A lone histidine sits beside a stretch of valine, alanine and isoleucine on the target, an RNA polymerase sigma-70 region 3 domain-containing protein from Lachnospiraceae. An 80-residue minibinder meets this surface and its acidic border through helices 1 and 4. All structures and binding effects here are computed, and experiments might show otherwise.

Target sequence: MYMDERQKAKLTEEFMPLAMKIAAEMDDGTIPIEDLTQEAFVGLVAGLHILSQYEEKLEGISLGSTLERAIREQILIAQEEQKALAKRDDQLLVQVELLNRSINALTESLGTKPTIDEVANDMGVPQDTVIEILKLMGETLPEGDAYKENREYWADNPALRKFME

Starting binder: MSEPRLELIEYFLEYAKHVFGIPGDGDYFEKFMEMSEEEREERLEKIMDAYGFSPAARKFFRKFVKTVLRMEKEEKEAKR

Modelled complex:
């Protein structure tokens, strides 16, 4: 027997206290509790929708246990996505610091600003890695390859000035 | 008090049919899964525009659709 949309809505309302309880239990401060509760609710409604597509799965199962698993999984995914975003931001800051240190050290030893290739060699990375760091900082890179040999490129880079402070 | 909540849930579930197709149309969900992410997003936005979703309802429905797609993929992989 299929659950129609009204039955799914009634079951969602019935299991809402469970979703709220699980959100409170799993709250580790990564996501505001209001958003975590929404994630729990999404897991509940989506879980019911999926179960309604597989009528044979309703026989001999605990609906509560199955929905709890769906709710917990959705919350965990949301928390891990937030942690990954924070880790990515931290990694970018480290890369910018290393880039800035390389530019300053090369400027001192060369007596002039380095090229992108010289910076890449100093950092021990491919030239494309340096270019990718610049893109992640929000730089709009000039067309062609001429800028890669431009020693004055670094002097007017607004994104590097933001991170050098 | 719970009556507005029940109607909102029915509302979202009804619109899921427009995103994933009508139950019993065996290739409709498969076609949706084969779309590019951009095509799926465009289809979803057109549906939400047509039904006048508020910003909060759109945020919820996007997450709901993404979660259903993930769960469906997991079910198919479990069955192989």

## Step 1: Positions 64, 70, 72

With leucine in place of the binder's Phe64, tyrosine in place of Arg70 and lysine in place of Glu72, predicted affinity decreases sharply. The original residues respectively cover target Val45, Ala46 and His49, pair with Glu73, and hydrogen-bond to Tyr54. The variant cannot be placed reliably.

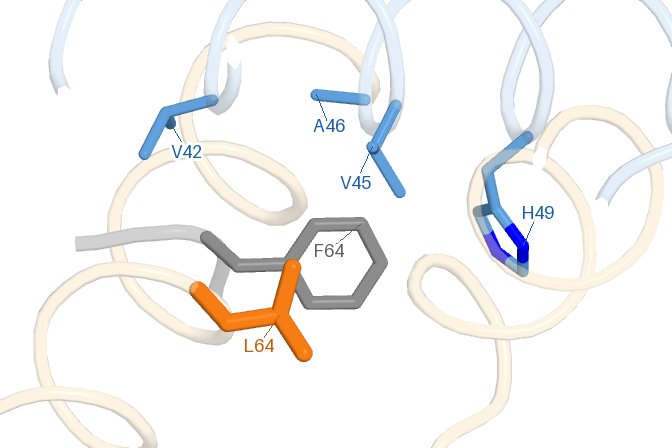
Leucine (orange) in place of Phe64 (gray), overlaid on the earlier pose near target Val45, Ala46 and His49 (blue). The close-ups each come from a single predicted structure, whose polar contacts are dashed; the text follows the consensus of the predictions, so the two can differ.

## Step 2: Positions 10, 60, 66

Threonine in place of Glu10, tyrosine in place of Phe60 and arginine in place of Lys66 leave predicted affinity essentially unchanged, and are not kept. Salt bridges to target Arg6, Asp35 and Glu81 disappear, suggesting they are dispensable here. The new ring retains target Gln38 and Val42.

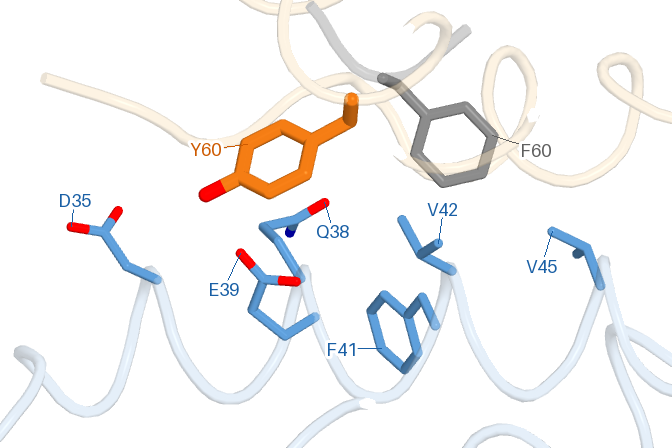
Tyrosine in place of Phe60, near target Gln38, Phe41 and Val42.

## Step 3: Positions 59, 60, 64

Tyrosine in place of Lys59, leucine in place of Phe60 and alanine in place of Phe64 are predicted to weaken binding greatly. No dependable complex emerges, perhaps because the rings covering target Phe41, Val42 and Val45 vanish along with a salt bridge to Asp35.

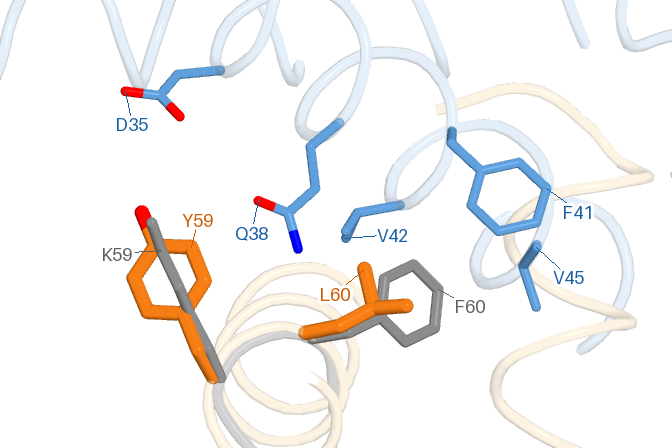
Leucine in place of Phe60 and tyrosine in place of Lys59, overlaid on the earlier pose near target Asp35 and Phe41.

## Step 4: Positions 21, 26, 29

Given serine in place of Gly21, glutamate in place of Gly26 and tyrosine in place of Phe29, the binder is predicted to bind more tightly, becoming the best design so far. None of these positions previously held a steady contact. Tyr29 now hydrogen-bonds to target His49 and rests against Gln53, while binder Phe20 also reaches the histidine. The added hydroxyl plausibly helps, though the loop substitutions may contribute.

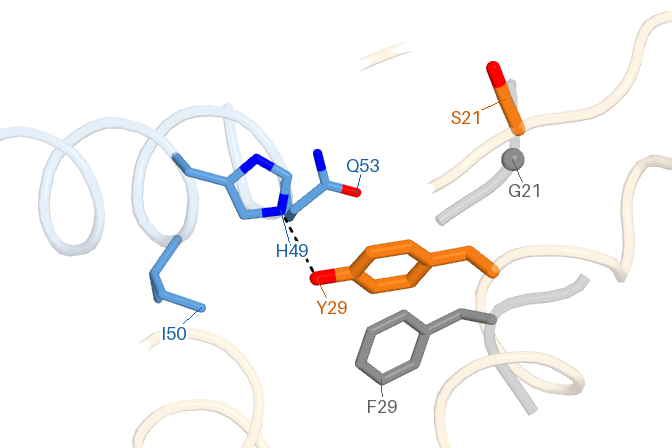
Tyrosine in place of Phe29 and serine in place of Gly21, with target His49 and Gln53.

## Step 5: Positions 12, 20

Tyrosine in place of Phe12 and leucine in place of Phe20 are predicted to diminish binding severely. The original rings lie against target Val45 and His49, respectively. Without a reliable structure, neither substitution can be singled out.

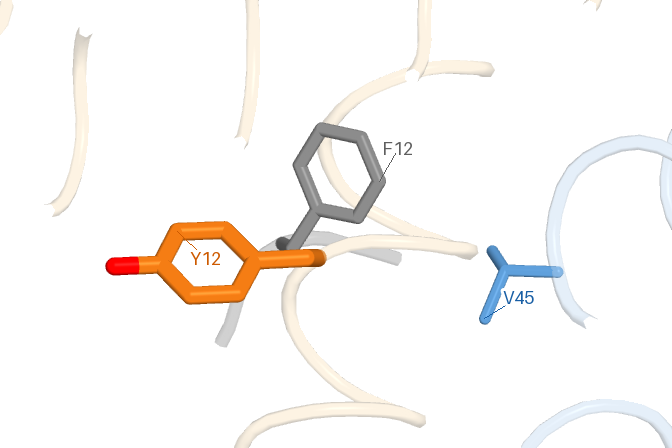
Tyrosine in place of Phe12, overlaid on the earlier pose near target Val45.

## Step 6: Positions 9, 13, 79

With leucine in place of Ile9, lysine in place of Leu13 and glutamate in place of Lys79, the design is predicted to bind far worse. The binder shifts: positions 9 and 13 leave target Lys8, Ala9 and Thr12, and Leu9 merely grazes target Asn100. Charge at position 13 may disrupt the nonpolar packing.

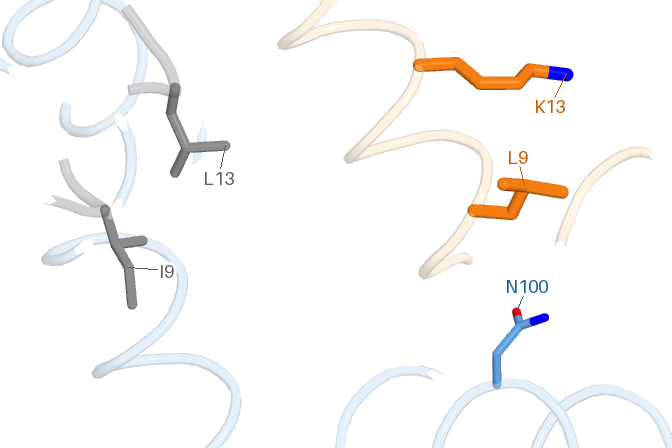
Leucine in place of Ile9 and lysine in place of Leu13, with target Asn100 and the old binder overlaid on the new pose.

## Step 7: Positions 4, 72

Lysine in place of Pro4 and leucine in place of Glu72 decrease predicted affinity steeply, leaving the placement uncertain. Pro4 has no steady partner, but Glu72 touches target Ile50 and makes a hydrogen bond to Tyr54 that leucine's side chain cannot supply.

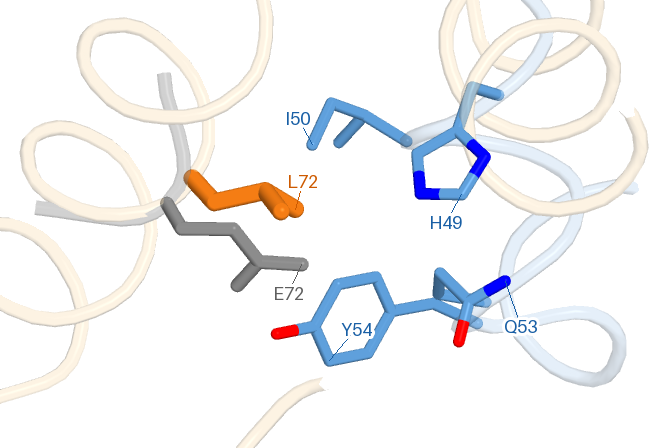
Leucine in place of Glu72, overlaid on the earlier pose near target Ile50 and Tyr54.

## Step 8: Positions 1, 20, 64

Leucine in place of Met1, methionine in place of Phe20 and isoleucine in place of Phe64 are predicted to weaken binding greatly. Position 1 stays marginal and binder Met20 still meets target His49, but that histidine loses its contact with position 64 and its hydrogen bond to binder Tyr29. Aromatic rings may support it better than aliphatic chains.

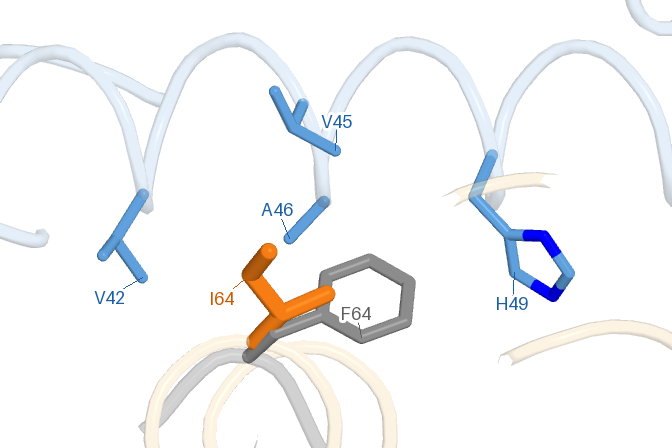
Isoleucine in place of Phe64, with target Val42, Val45 and His49.

## Step 9: Positions 9, 63, 66

Carrying glutamate in place of Ile9, tyrosine in place of Lys63 and aspartate in place of Lys66, the binder is predicted to bind much more weakly. The lysines had paired with target Glu39 and Glu81, and the isoleucine had touched Thr12. No trustworthy arrangement appears, possibly reflecting repulsion from the acidic border.

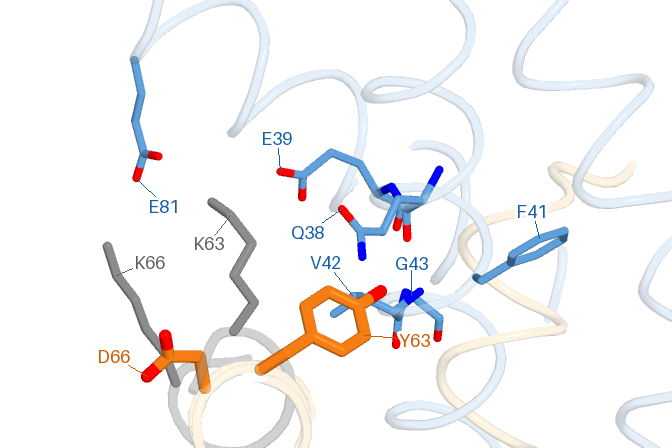
Tyrosine in place of Lys63 and aspartate in place of Lys66, overlaid on the earlier pose near target Glu39 and Glu81.

## Step 10: Positions 10, 66, 70

With lysine in place of Glu10, arginine in place of Lys66 and methionine in place of Arg70, predicted affinity decreases sharply, and the complex is unresolved. Glu10 only brushes target Ala9, and Arg66 was tolerated in step 2. Losing Arg70's salt bridge to target Glu73 and hydrogen bond to Gln74 is one plausible cause.

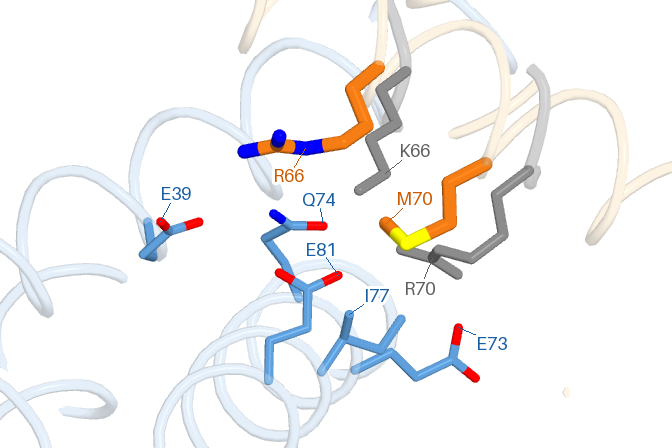
Methionine in place of Arg70 and arginine in place of Lys66, overlaid on the earlier pose near target Glu73 and Glu81.

## Step 11: Positions 50, 56, 79

Lysine in place of Ala50, arginine in place of Ala56 and glutamate in place of Lys79 are predicted to boost binding, and all join the best design so far. These positions previously lacked steady contacts. Lys50 still does, but Arg56 pairs with target Asp35 and Glu79 with target Lys57, suggesting a benefit from complementary charges at both ends of helix 4.

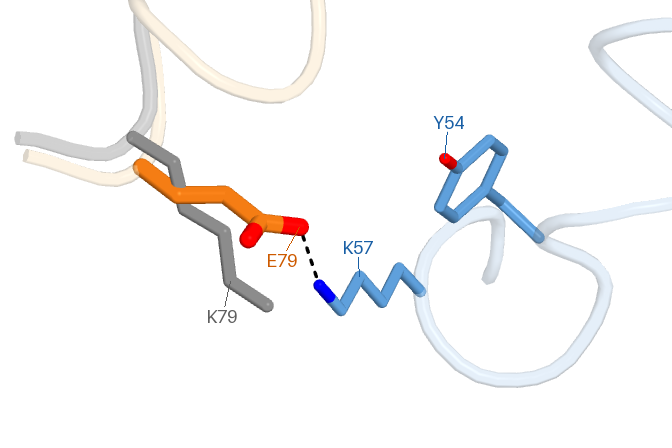
Glutamate in place of Lys79, near target Tyr54 and Lys57.

## Step 12: Positions 20, 59, 75

Methionine in place of Phe20, glutamate in place of Lys59 and aspartate in place of Glu75 are predicted to diminish binding greatly. The geometry is uncertain, but the substitutions remove a ring from target His49, reverse a charge facing Asp35, and shorten the chain lying along Ile50 and Tyr54.

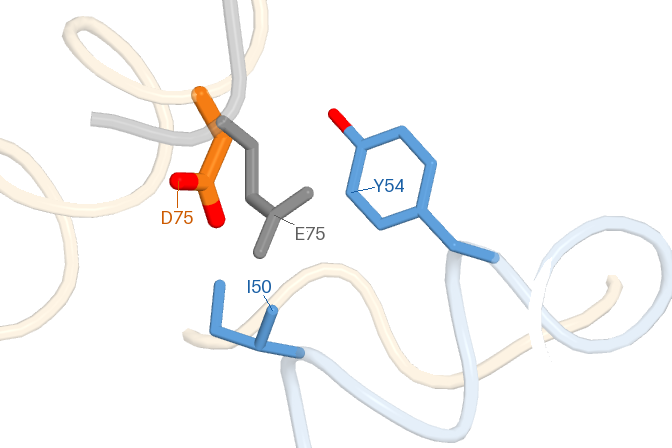
Aspartate in place of Glu75, overlaid on the earlier pose near target Ile50 and Tyr54.

## Step 13: Positions 13, 17, 64

A variant with lysine in place of Leu13, arginine in place of Lys17 and tyrosine in place of Phe64 is predicted to bind far worse, with no settled orientation. Lys17 has no steady partner, whereas Leu13 meets target Ala9 and Phe64 meets target Val45 and Ala46. These nonpolar partners probably accommodate a charge or hydroxyl poorly.

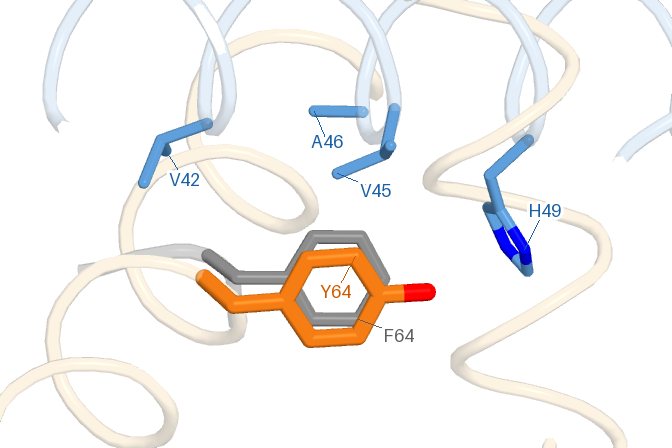
Tyrosine in place of Phe64, overlaid on the earlier pose near target Val45 and Ala46.

## Step 14: Positions 12, 29, 74

Tyrosine in place of Phe12, glutamate in place of Tyr29 and aspartate in place of Glu74 are predicted to weaken binding severely. Position 12 keeps target Val42 and Val45, and position 74 stays near the like-charged target Glu73. Glu29, however, loses target His49 and only skims Gln53, making it the likeliest cause.

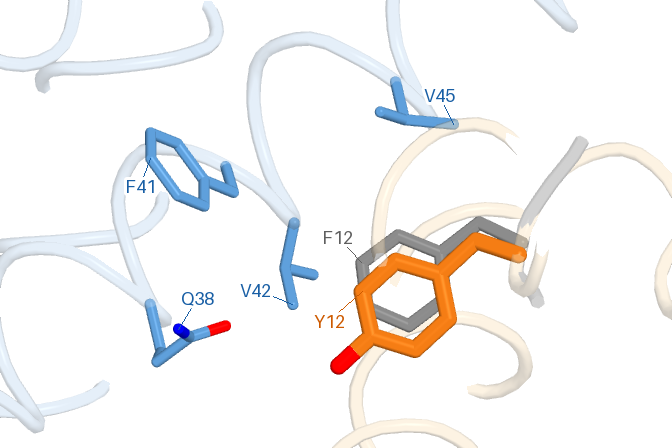
Tyrosine in place of Phe12, near target Val42 and Val45.

## Step 15: Positions 9, 56, 70

With phenylalanine in place of Ile9, asparagine in place of Arg56 and isoleucine in place of Arg70, predicted affinity decreases greatly. The charges pairing with target Asp35 and Glu73 are gone, and the ring may crowd target Thr12 and Phe41, though no reliable structure confirms this.

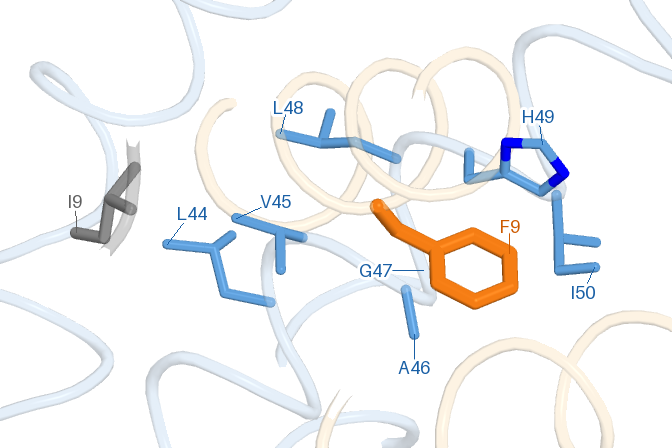
Phenylalanine in place of Ile9, overlaid on the earlier pose, with target Val45, Leu48 and His49.

## Step 16: Positions 9, 13

Leucine in place of Ile9 and lysine in place of Leu13 are predicted to diminish binding drastically, with no credible placement. The original residues contact target Ala9, Thr12 and Phe41. This pair from step 6 thus suffices for the loss, although their separate effects remain unknown.

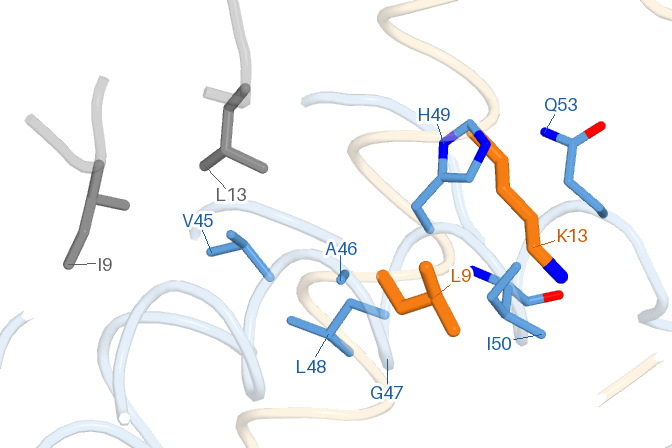
Leucine in place of Ile9 and lysine in place of Leu13, overlaid on the earlier pose, with target Val45 and His49.

## Step 17: Positions 6, 56, 60

Given phenylalanine in place of Leu6, tyrosine in place of Arg56 and arginine in place of Phe60, the binder is predicted to bind much more weakly and cannot be positioned reliably. Leu6 only grazes target Met16. Losing the salt bridge to target Asp35 and the ring over Gln38 and Val42 may matter more.

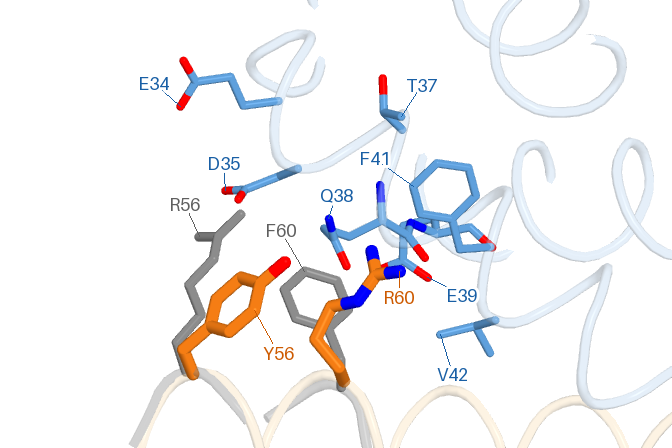
Arginine in place of Phe60 and tyrosine in place of Arg56, overlaid on the earlier pose near target Asp35 and Gln38.

## Step 18: Positions 12, 27

Tyrosine in place of Phe12 and glutamate in place of Asp27 are predicted to strengthen binding, and both are kept. Tyr12 retains target Val42 and Val45, adds Phe41 and hydrogen-bonds to Gln38. Position 27 makes no steady contact either way, though it could act indirectly. The losses in steps 5 and 14 therefore probably stem from the substitutions accompanying Tyr12.

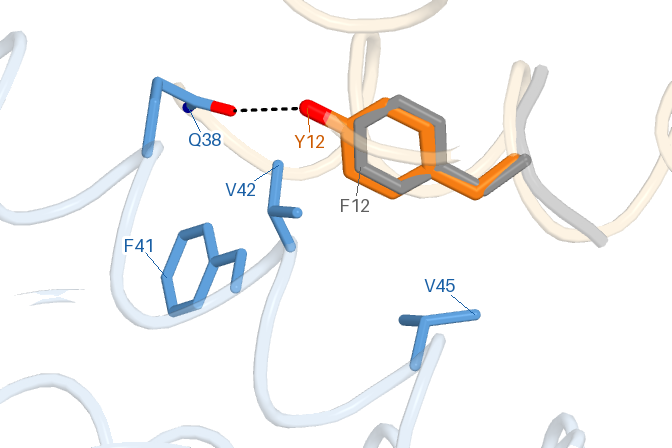
Tyrosine in place of Phe12, near target Gln38, Phe41, Val42 and Val45.

The best design overall combines steps 4, 11 and 18 and is predicted to bind far better than the starting binder.

Final binder: MSEPRLELIEYYLEYAKHVFSIPGDEEYYEKFMEMSEEEREERLEKIMDKYGFSPRARKFFRKFVKTVLRMEKEEKEAER

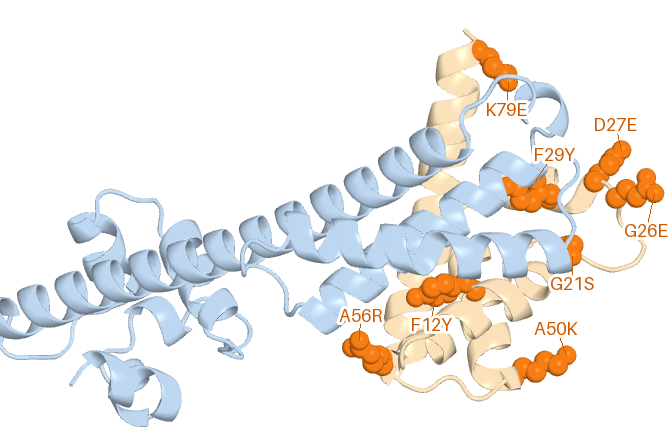
The final complex, with the target pale blue, the binder pale orange and substituted side chains as orange spheres.

The predictions favor a nonpolar center, with binder Ile9 and Leu13 against target Thr12, Phe64 over target Val45 and Ala46, and Met71 against target Ile50. Around it they favor rings and hydrogen bonds: Phe20 and Tyr29 at target His49, Tyr12 and an aromatic residue 60 at target Gln38, and Glu72 at target Tyr54. At the border, they favor basic binder residues at 56, 59, 63, 66 and 70 facing the target's acids, and Glu79 facing target Lys57.

Because substitutions came in groups, individual preferences are inferences. With that caution, the predictions argue against replacing binder Phe20, Phe64 or Arg70, putting charge at 9 or 13, setting acids opposite the acidic border, or giving up the hydrogen bond to target His49.